# Mutating a minibinder against excinuclease ABC subunit A

The target is a bacterial protein annotated as excinuclease ABC subunit A, possibly a single domain of it.

Target sequence: MLLAVLFGLNLSARNDRLRFEIKDALETPDAKAKVVDEVKLYWGKETKVKFKEKVASVKTNKKTNAFNKSDLQACQWVFLSAVIALQDRARELGGDAVINIRSNYQNIPYDSTEKFECGAGNIIAGVALMGDVVKTK

The starting design is an 85-residue helical minibinder: QSMLEEFIDFLIDYLENGDPDPEQAEVALEPYEIVMKHENVSDDLSSFLKSVVLFMLKNARGGSEEERRRLAAILKAVKEKYFNQ

A model of the two together, with the target as the first chain:
Amino acid sequence: MLLAVLFGLNLSARNDRLRFEIKDALETPDAKAKVVDEVKLYWGKETKVKFKEKVASVKTNKKTNAFNKSDLQACQWVFLSAVIALQDRARELGGDAVINIRSNYQNIPYDSTEKFECGAGNIIAGVALMGDVVKTK
Amino acid sequence: QSMLEEFIDFLIDYLENGDPDPEQAEVALEPYEIVMKHENVSDDLSSFLKSVVLFMLKNARGGSEEERRRLAAILKAVKEKYFNQ
């Protein structure tokens, strides 16, 4: 118990539901390199978006190694993974946008136009997103 | 064994709710090693958890839904035995 403490790290189980700015997470160098313009992202179920066809409802559930990372660092990284997965799924389905995007970590919705929810642990962090793939053109 | 519980929760969620995703299966590798390094895990449990990770890697693009469900059920029983006594 006391023999394996690393630099004040708490070895107790942790699963904190944290909320971070979508804007900040999309403006990291990694996000700028990987998020594509060809699939538009619209956050929040009340955001109005004109579209011609709803193709499918989609969801993703991503995890990352959080050991020796800050919660912000781990959560921004895994959020990016979830966003990429939504864009990939939209392209596979022939859509050009994902609308009504909101968090769904552990199947508990969190609907925000400005923030996403991340489950932050000591070794694993997770982001779950859901939304609707649409064709706007 | 708090990291152990967190790791078992991750495995259960992957098996029950995971997309077919090679990158997500690979996420398990370093956390597995970290848990084994920092916690006292019995040889039997360590070997079982390793076999789950290997199953995830082998079946990253999908696999038997029956076997995923079976492994998730075993992990839940393990979690109950070690953390809810």

The target site includes a polar, lysine-rich strand from Lys59 to Asn65, nearby Phe67, and a segment from Gly121 to Ile124. The binder faces it with its first two helices and their connecting loop.

All structures and binding effects here are computed estimates, not measurements. Each variant is compared with the reference, the best design so far, whose sequence is kept until a variant improves on it.

## M3L/V35W

Following M3L/V35W, the complex is predicted to show greatly impaired binding. Leu3 in the binder's first helix rests against target Ile123, as methionine did. In the second helix, Trp35 loses valine's marginal contact with Ile123, and binder Pro31 leaves target Asn65. The bulky indole may disturb how this helix sits, although either mutation could be responsible.

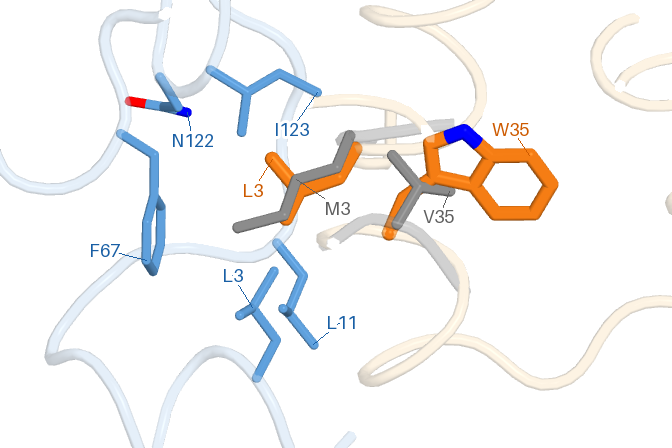
M3L/V35W near target Phe67, Asn122 and Ile123, with old side chains gray, new ones orange and target residues blue. Each close-up shows one of several predicted models, with close polar atoms joined by dashes; the text follows the consensus of the predictions, so the two can differ.

## E6W/I34F

Carrying E6W/I34F, the binder is expected to attach far less firmly, and no reliable complex emerges. In the reference, binder Glu6 hydrogen-bonds to the backbone of target Asn122, Ile123 and Ile124, while binder Ile34 lies against target Phe67. A carboxylate suits backbone NH groups, and tryptophan cannot accept their hydrogen bonds in the same way.

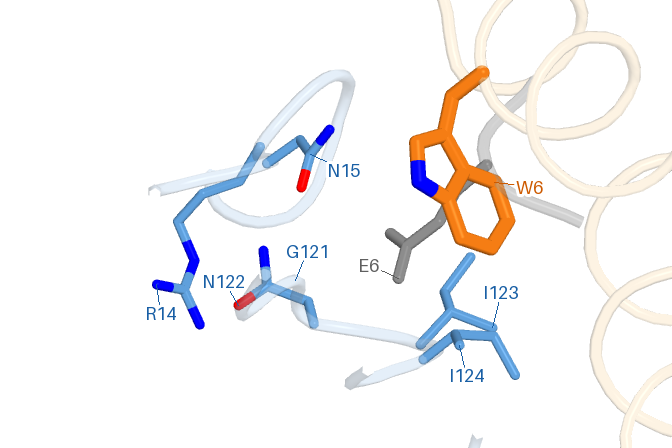
E6W beside target Gly121, Asn122, Ile123 and Ile124.

## F10Q/D21H

For predicted binding, F10Q/D21H is harmful. Binder Phe10 lies against target Lys63 and Ile124; glutamine still meets Ile124 and hydrogen-bonds to target Lys63 and Tyr105. In the binder's loop, His21 gives up aspartate's salt bridge to target Lys62. The new hydrogen bonds apparently do not repay the combined loss of a ring and a charge pair.

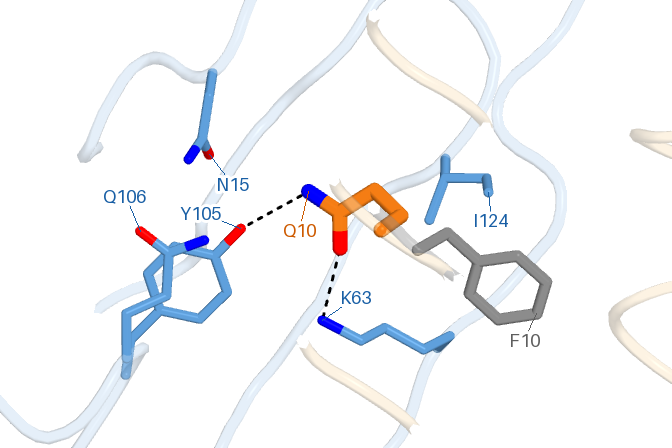
F10Q with target Lys63, Tyr105 and Ile124.

## E6D/F7V

Modelled binding is severely impaired following E6D/F7V. Binder Asp6 touches target Ala13 and Ile123 but makes none of glutamate's backbone hydrogen bonds, and Val7 loses phenylalanine's contact with Ile123. Aspartate keeps the charge but is one methylene shorter, which suggests that reach matters.

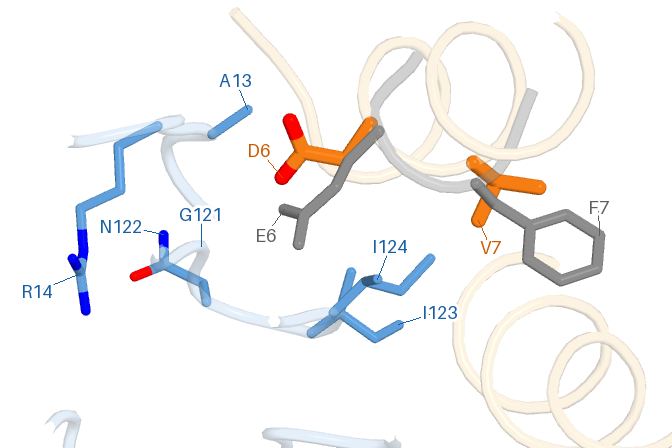
E6D/F7V with target Ala13 and Gly121 through Ile124.

## E6I/N17Q

With E6I/N17Q, the binder is predicted to hold much less firmly, and its placement is uncertain. Binder Asn17 only grazes target Asn61 in the reference, and glutamine preserves its amide. The likelier cause is Ile6, which has no polar side-chain atoms to offer the target backbone.

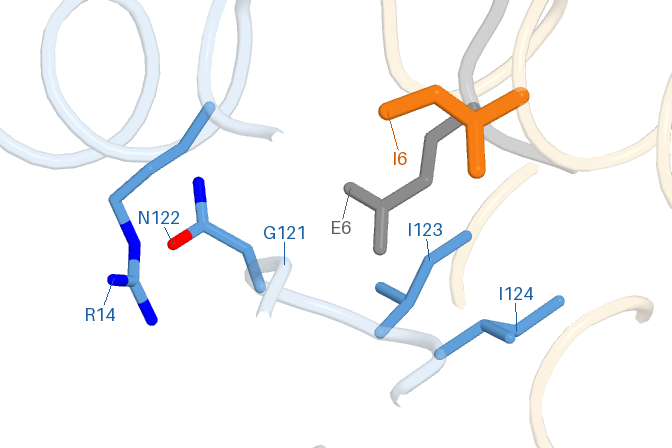
E6I beside target Arg14 and Gly121 through Ile124.

## F10W/P31R

F10W/P31R is very harmful to computed binding, leaving no dependable arrangement to inspect. In the reference, binder Phe10 and Pro31 both meet target Ile124, one from each helix. A larger ring and a long, charged side chain may crowd this shared nonpolar patch.

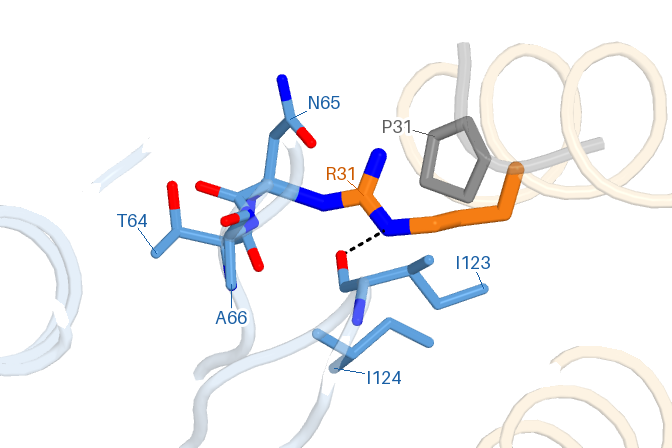
P31R near target Thr64, Asn65, Ile123 and Ile124.

## Q24A/E30L

Following Q24A/E30L, predicted binding falls sharply. Binder Gln24 lies along target Lys62 and hydrogen-bonds to the backbone of Lys63; alanine does neither. Leu30 replaces a hydrogen bond to target Asn65 with simple contact, and binder Pro31 loses touch with that residue. The second helix thus gives up its polar links to the strand, a plausible reason for the decline.

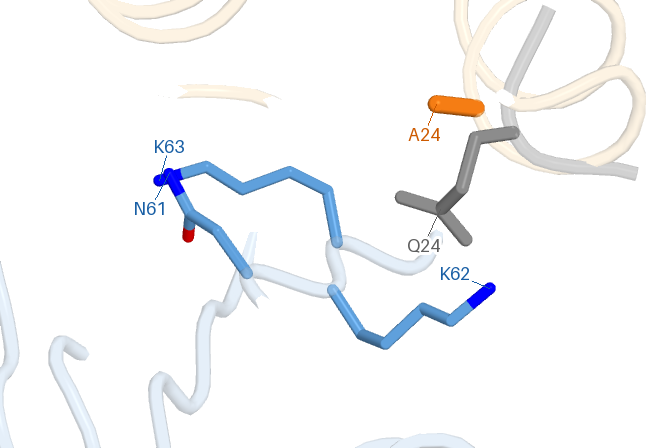
Q24A opposite target Asn61, Lys62 and Lys63.

## N17I/E30A

Carrying N17I/E30A, the binder is expected to attach about as firmly as the reference, which is retained. Ile17 skims target Asn61 much as asparagine did, and Ala30 gives up the hydrogen bond to target Asn65. That bond seems dispensable, pointing to the loss of binder Gln24, or to leucine itself, in the preceding variant.

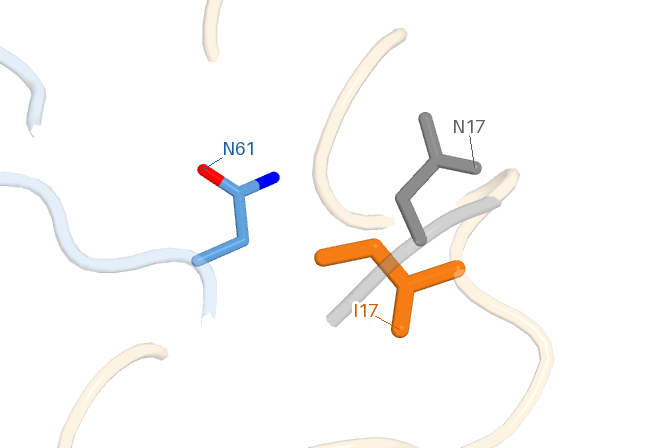
N17I beside target Asn61.

## M3F/E6W

For modelled binding, M3F/E6W is highly damaging, and the binder finds no convincing position. Met3's contact with target Ile123 and Glu6's backbone hydrogen bonds are both at stake. Since E6W appeared in an earlier variant with the same outcome, little can be learned about binder Phe3.

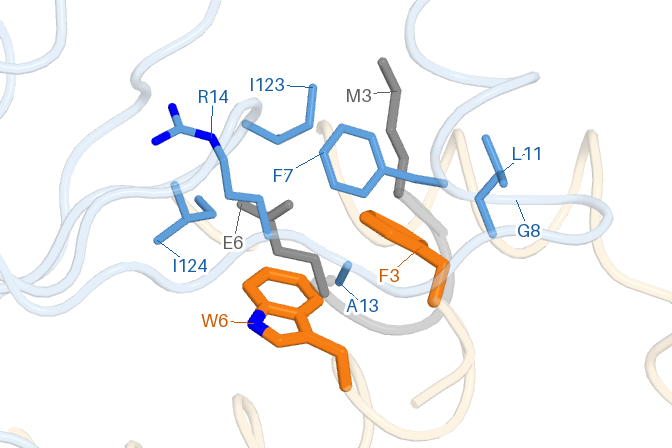
M3F/E6W near target Leu11, Arg14, Ile123 and Ile124.

## Q1D/M3Y

Following Q1D/M3Y, the complex shows improved predicted binding, and this variant becomes the reference. Binder residue 1 makes no persistent target contact in either form. Tyr3 keeps methionine's contact with target Ile123 and adds Asn122, so its broad ring may cover the loop better. Asp1 could also help by stabilizing the start of the helix, and the effects cannot be separated.

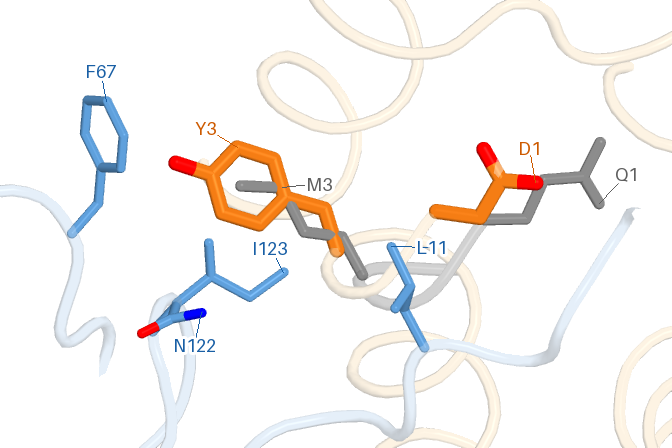
Q1D/M3Y with target Phe67, Asn122 and Ile123.

## F7L/H38N

Carrying F7L/H38N, the binder is predicted to attach less firmly. Phe7 only brushes target Ile123 in this reference, and leucine brushes both Ile123 and Ile124. Binder residue 38 has no lasting target contact before or after. Binder Pro31 separates from target Asn65, hinting at a shift between the helices, but the direct contacts explain little.

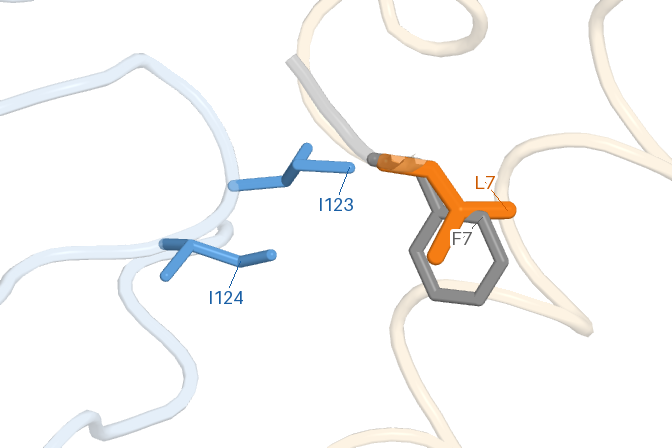
F7L near target Ile123 and Ile124.

## F10P/Q24E

F10P/Q24E is strongly detrimental to expected binding and yields no trustworthy complex. Proline removes the binder's ring from target Lys63 and Ile124 and tends to break helices. Glu24 might suit the target's lysines, but it lacks the amide hydrogens with which glutamine can bond to the Lys63 backbone.

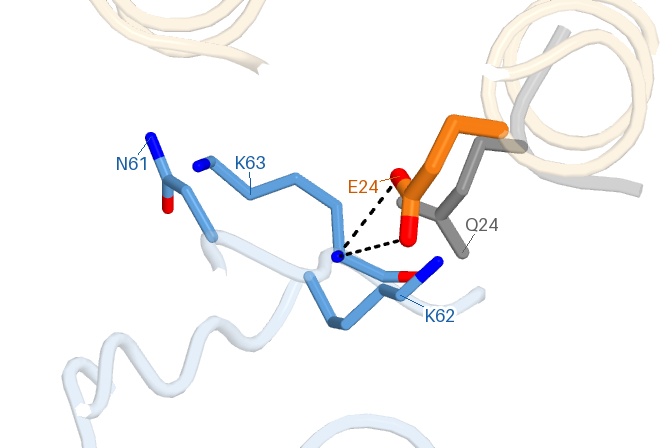
Q24E opposite target Asn61, Lys62 and Lys63.

## E6D/F83L

Computed binding is greatly impaired following E6D/F83L. Binder Asp6 now hydrogen-bonds to target Asn122 and the backbone of Arg14, yet still misses the backbone of Ile123 and Ile124. Binder residue 83, in the fourth helix, makes no regular target contact either way. Both aspartate variants therefore suggest that other hydrogen bonds cannot stand in for glutamate's.

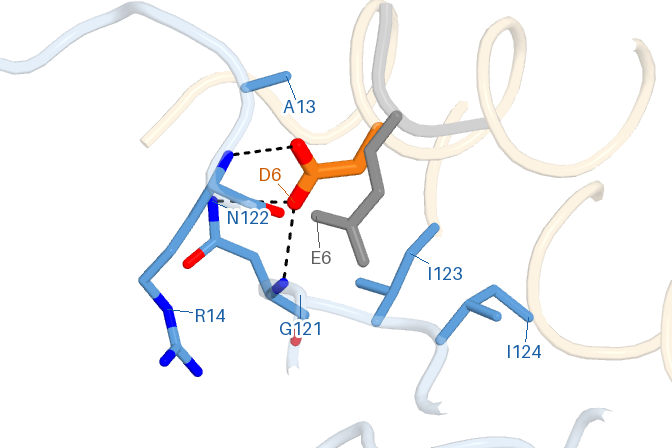
E6D with target Ala13, Arg14 and Asn122 through Ile124.

## P20Q/D43S

Carrying P20Q/D43S, the binder is expected to attach more firmly, and both mutations join Q1D/M3Y in the reference. Neither position has a sustained target contact before or after, so the gain has no direct explanation. Replacing proline may let the neighboring binder residues Asp19 and Asp21 settle better against the target strand, though Ser43 in the third helix could also contribute.

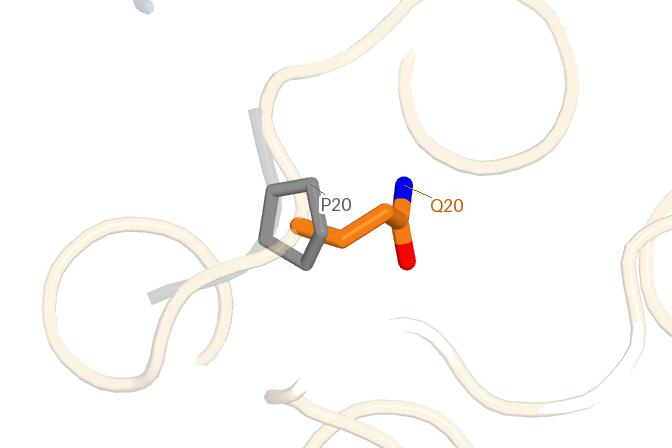
P20Q, with no target residue close enough to be drawn.

## E6I/F7M

For predicted binding, E6I/F7M is very harmful. Binder Ile6 touches target Ala13, Arg14 and Ile123 without glutamate's hydrogen bonds, and Met7 loses a faint contact with Ile123. Nearby, binder Tyr3 leaves target Phe67 and binder Glu5 leaves target Ala13. The start of the helix appears to shift without its anchor.

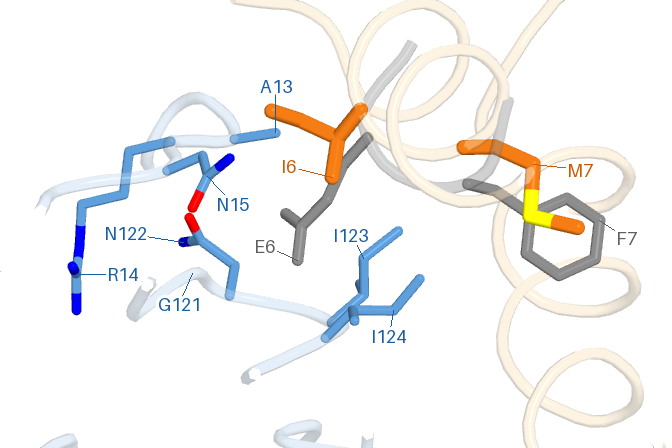
E6I/F7M among target Ala13, Arg14 and Gly121 through Ile124.

## Y3H/F10Y

Following Y3H/F10Y, modelled binding is essentially unchanged, and the reference stands. Binder His3 keeps target Ile123 but loses tyrosine's contacts with Phe67 and Asn122. Tyr10 meets target Lys63 and Ile124 just as phenylalanine did, and binder Phe7 settles against Ile123. Both rings seem acceptable, although a gain could be masking a loss.

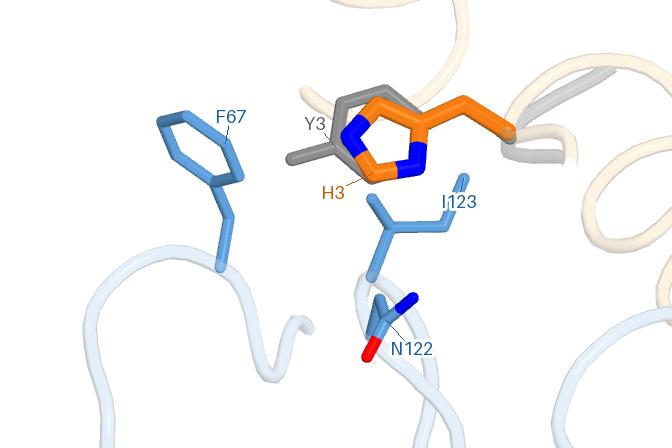
Y3H beside target Phe67, Asn122 and Ile123.

## E6R/F10L

With E6R/F10L, the binder is predicted to hold far less firmly. Arg6 reverses the charge and meets target Asn15 instead of the backbone of Asn122 through Ile124. Binder Leu10 keeps target Ile124 but loses Lys63, and binder Tyr3 leaves target Phe67 and Asn122. Arginine is a hydrogen-bond donor, presumably a poor partner for backbone NH groups.

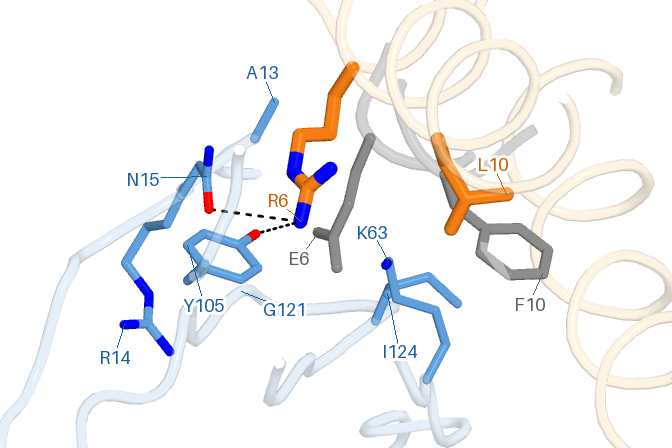
E6R/F10L with target Asn15, Lys63, Gly121 and Ile124.

## D9S/G18Q

For expected binding, D9S/G18Q is harmful. Binder residues 9 and 18 lose slight contacts with target Ala13 and Asn61, respectively. Binder Asp19 also loses its contact and backbone hydrogen bond with Asn61, and binder Asp13 no longer rests against target Lys63. Glycine may permit a loop shape that glutamine resists, though D9S could share the blame.

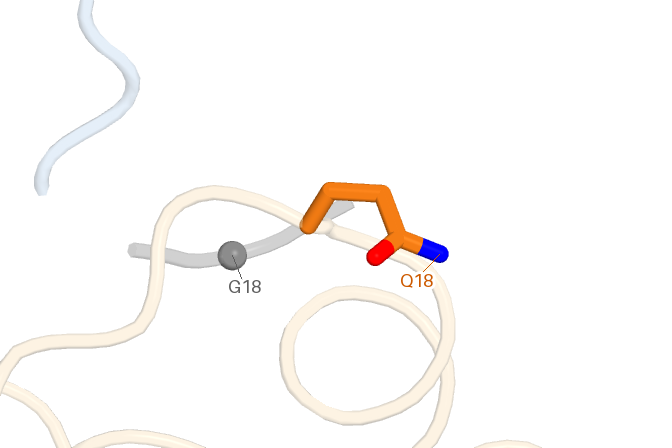
G18Q, with the old binder laid onto the new pose and no target residue close enough to be drawn.

## What this target wants from a binder

The best design carries Q1D/M3Y/P20Q/D43S. Its predicted binding is far better than that of the starting design, and its interface is modelled with confidence.

Final sequence: DSYLEEFIDFLIDYLENGDQDPEQAEVALEPYEIVMKHENVSSDLSSFLKSVVLFMLKNARGGSEEERRRLAAILKAVKEKYFNQ

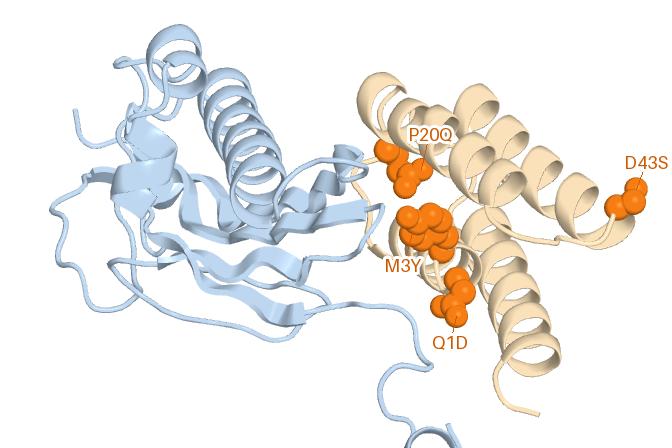
The whole final complex, with the target pale blue, the binder pale orange and side chains that differ from the start as orange spheres.

Above all, the predictions favor glutamate at binder position 6, hydrogen-bonded to the backbone of target Asn122, Ile123 and Ile124. Every variant with a shorter, nonpolar, aromatic or positive replacement fares much worse, although each also carries another mutation.

Around this anchor, they favor rings: tyrosine or perhaps histidine at binder position 3 against target Ile123, and phenylalanine or tyrosine at position 10 against target Lys63 and Ile124. Binder Pro31 and Ile34 extend the nonpolar surface over target Ile124 and Phe67, and variants that enlarge them or replace binder Phe7 fare poorly.

Along the target strand, the favored side chains are acidic or polar. Binder Asp13 pairs with target Lys63, binder Asp19 and Asp21 pair with target Lys62, and binder Gln24 bonds to the strand's backbone. The connecting loop appears best with Gly18 retained and perhaps without Pro20, while binder positions 17 and 30 tolerate isoleucine and alanine together. The predictions argue against proline in the middle of the first helix, extra bulk around target Ile124, and trading away hydrogen bonds to the target backbone for nonpolar contact.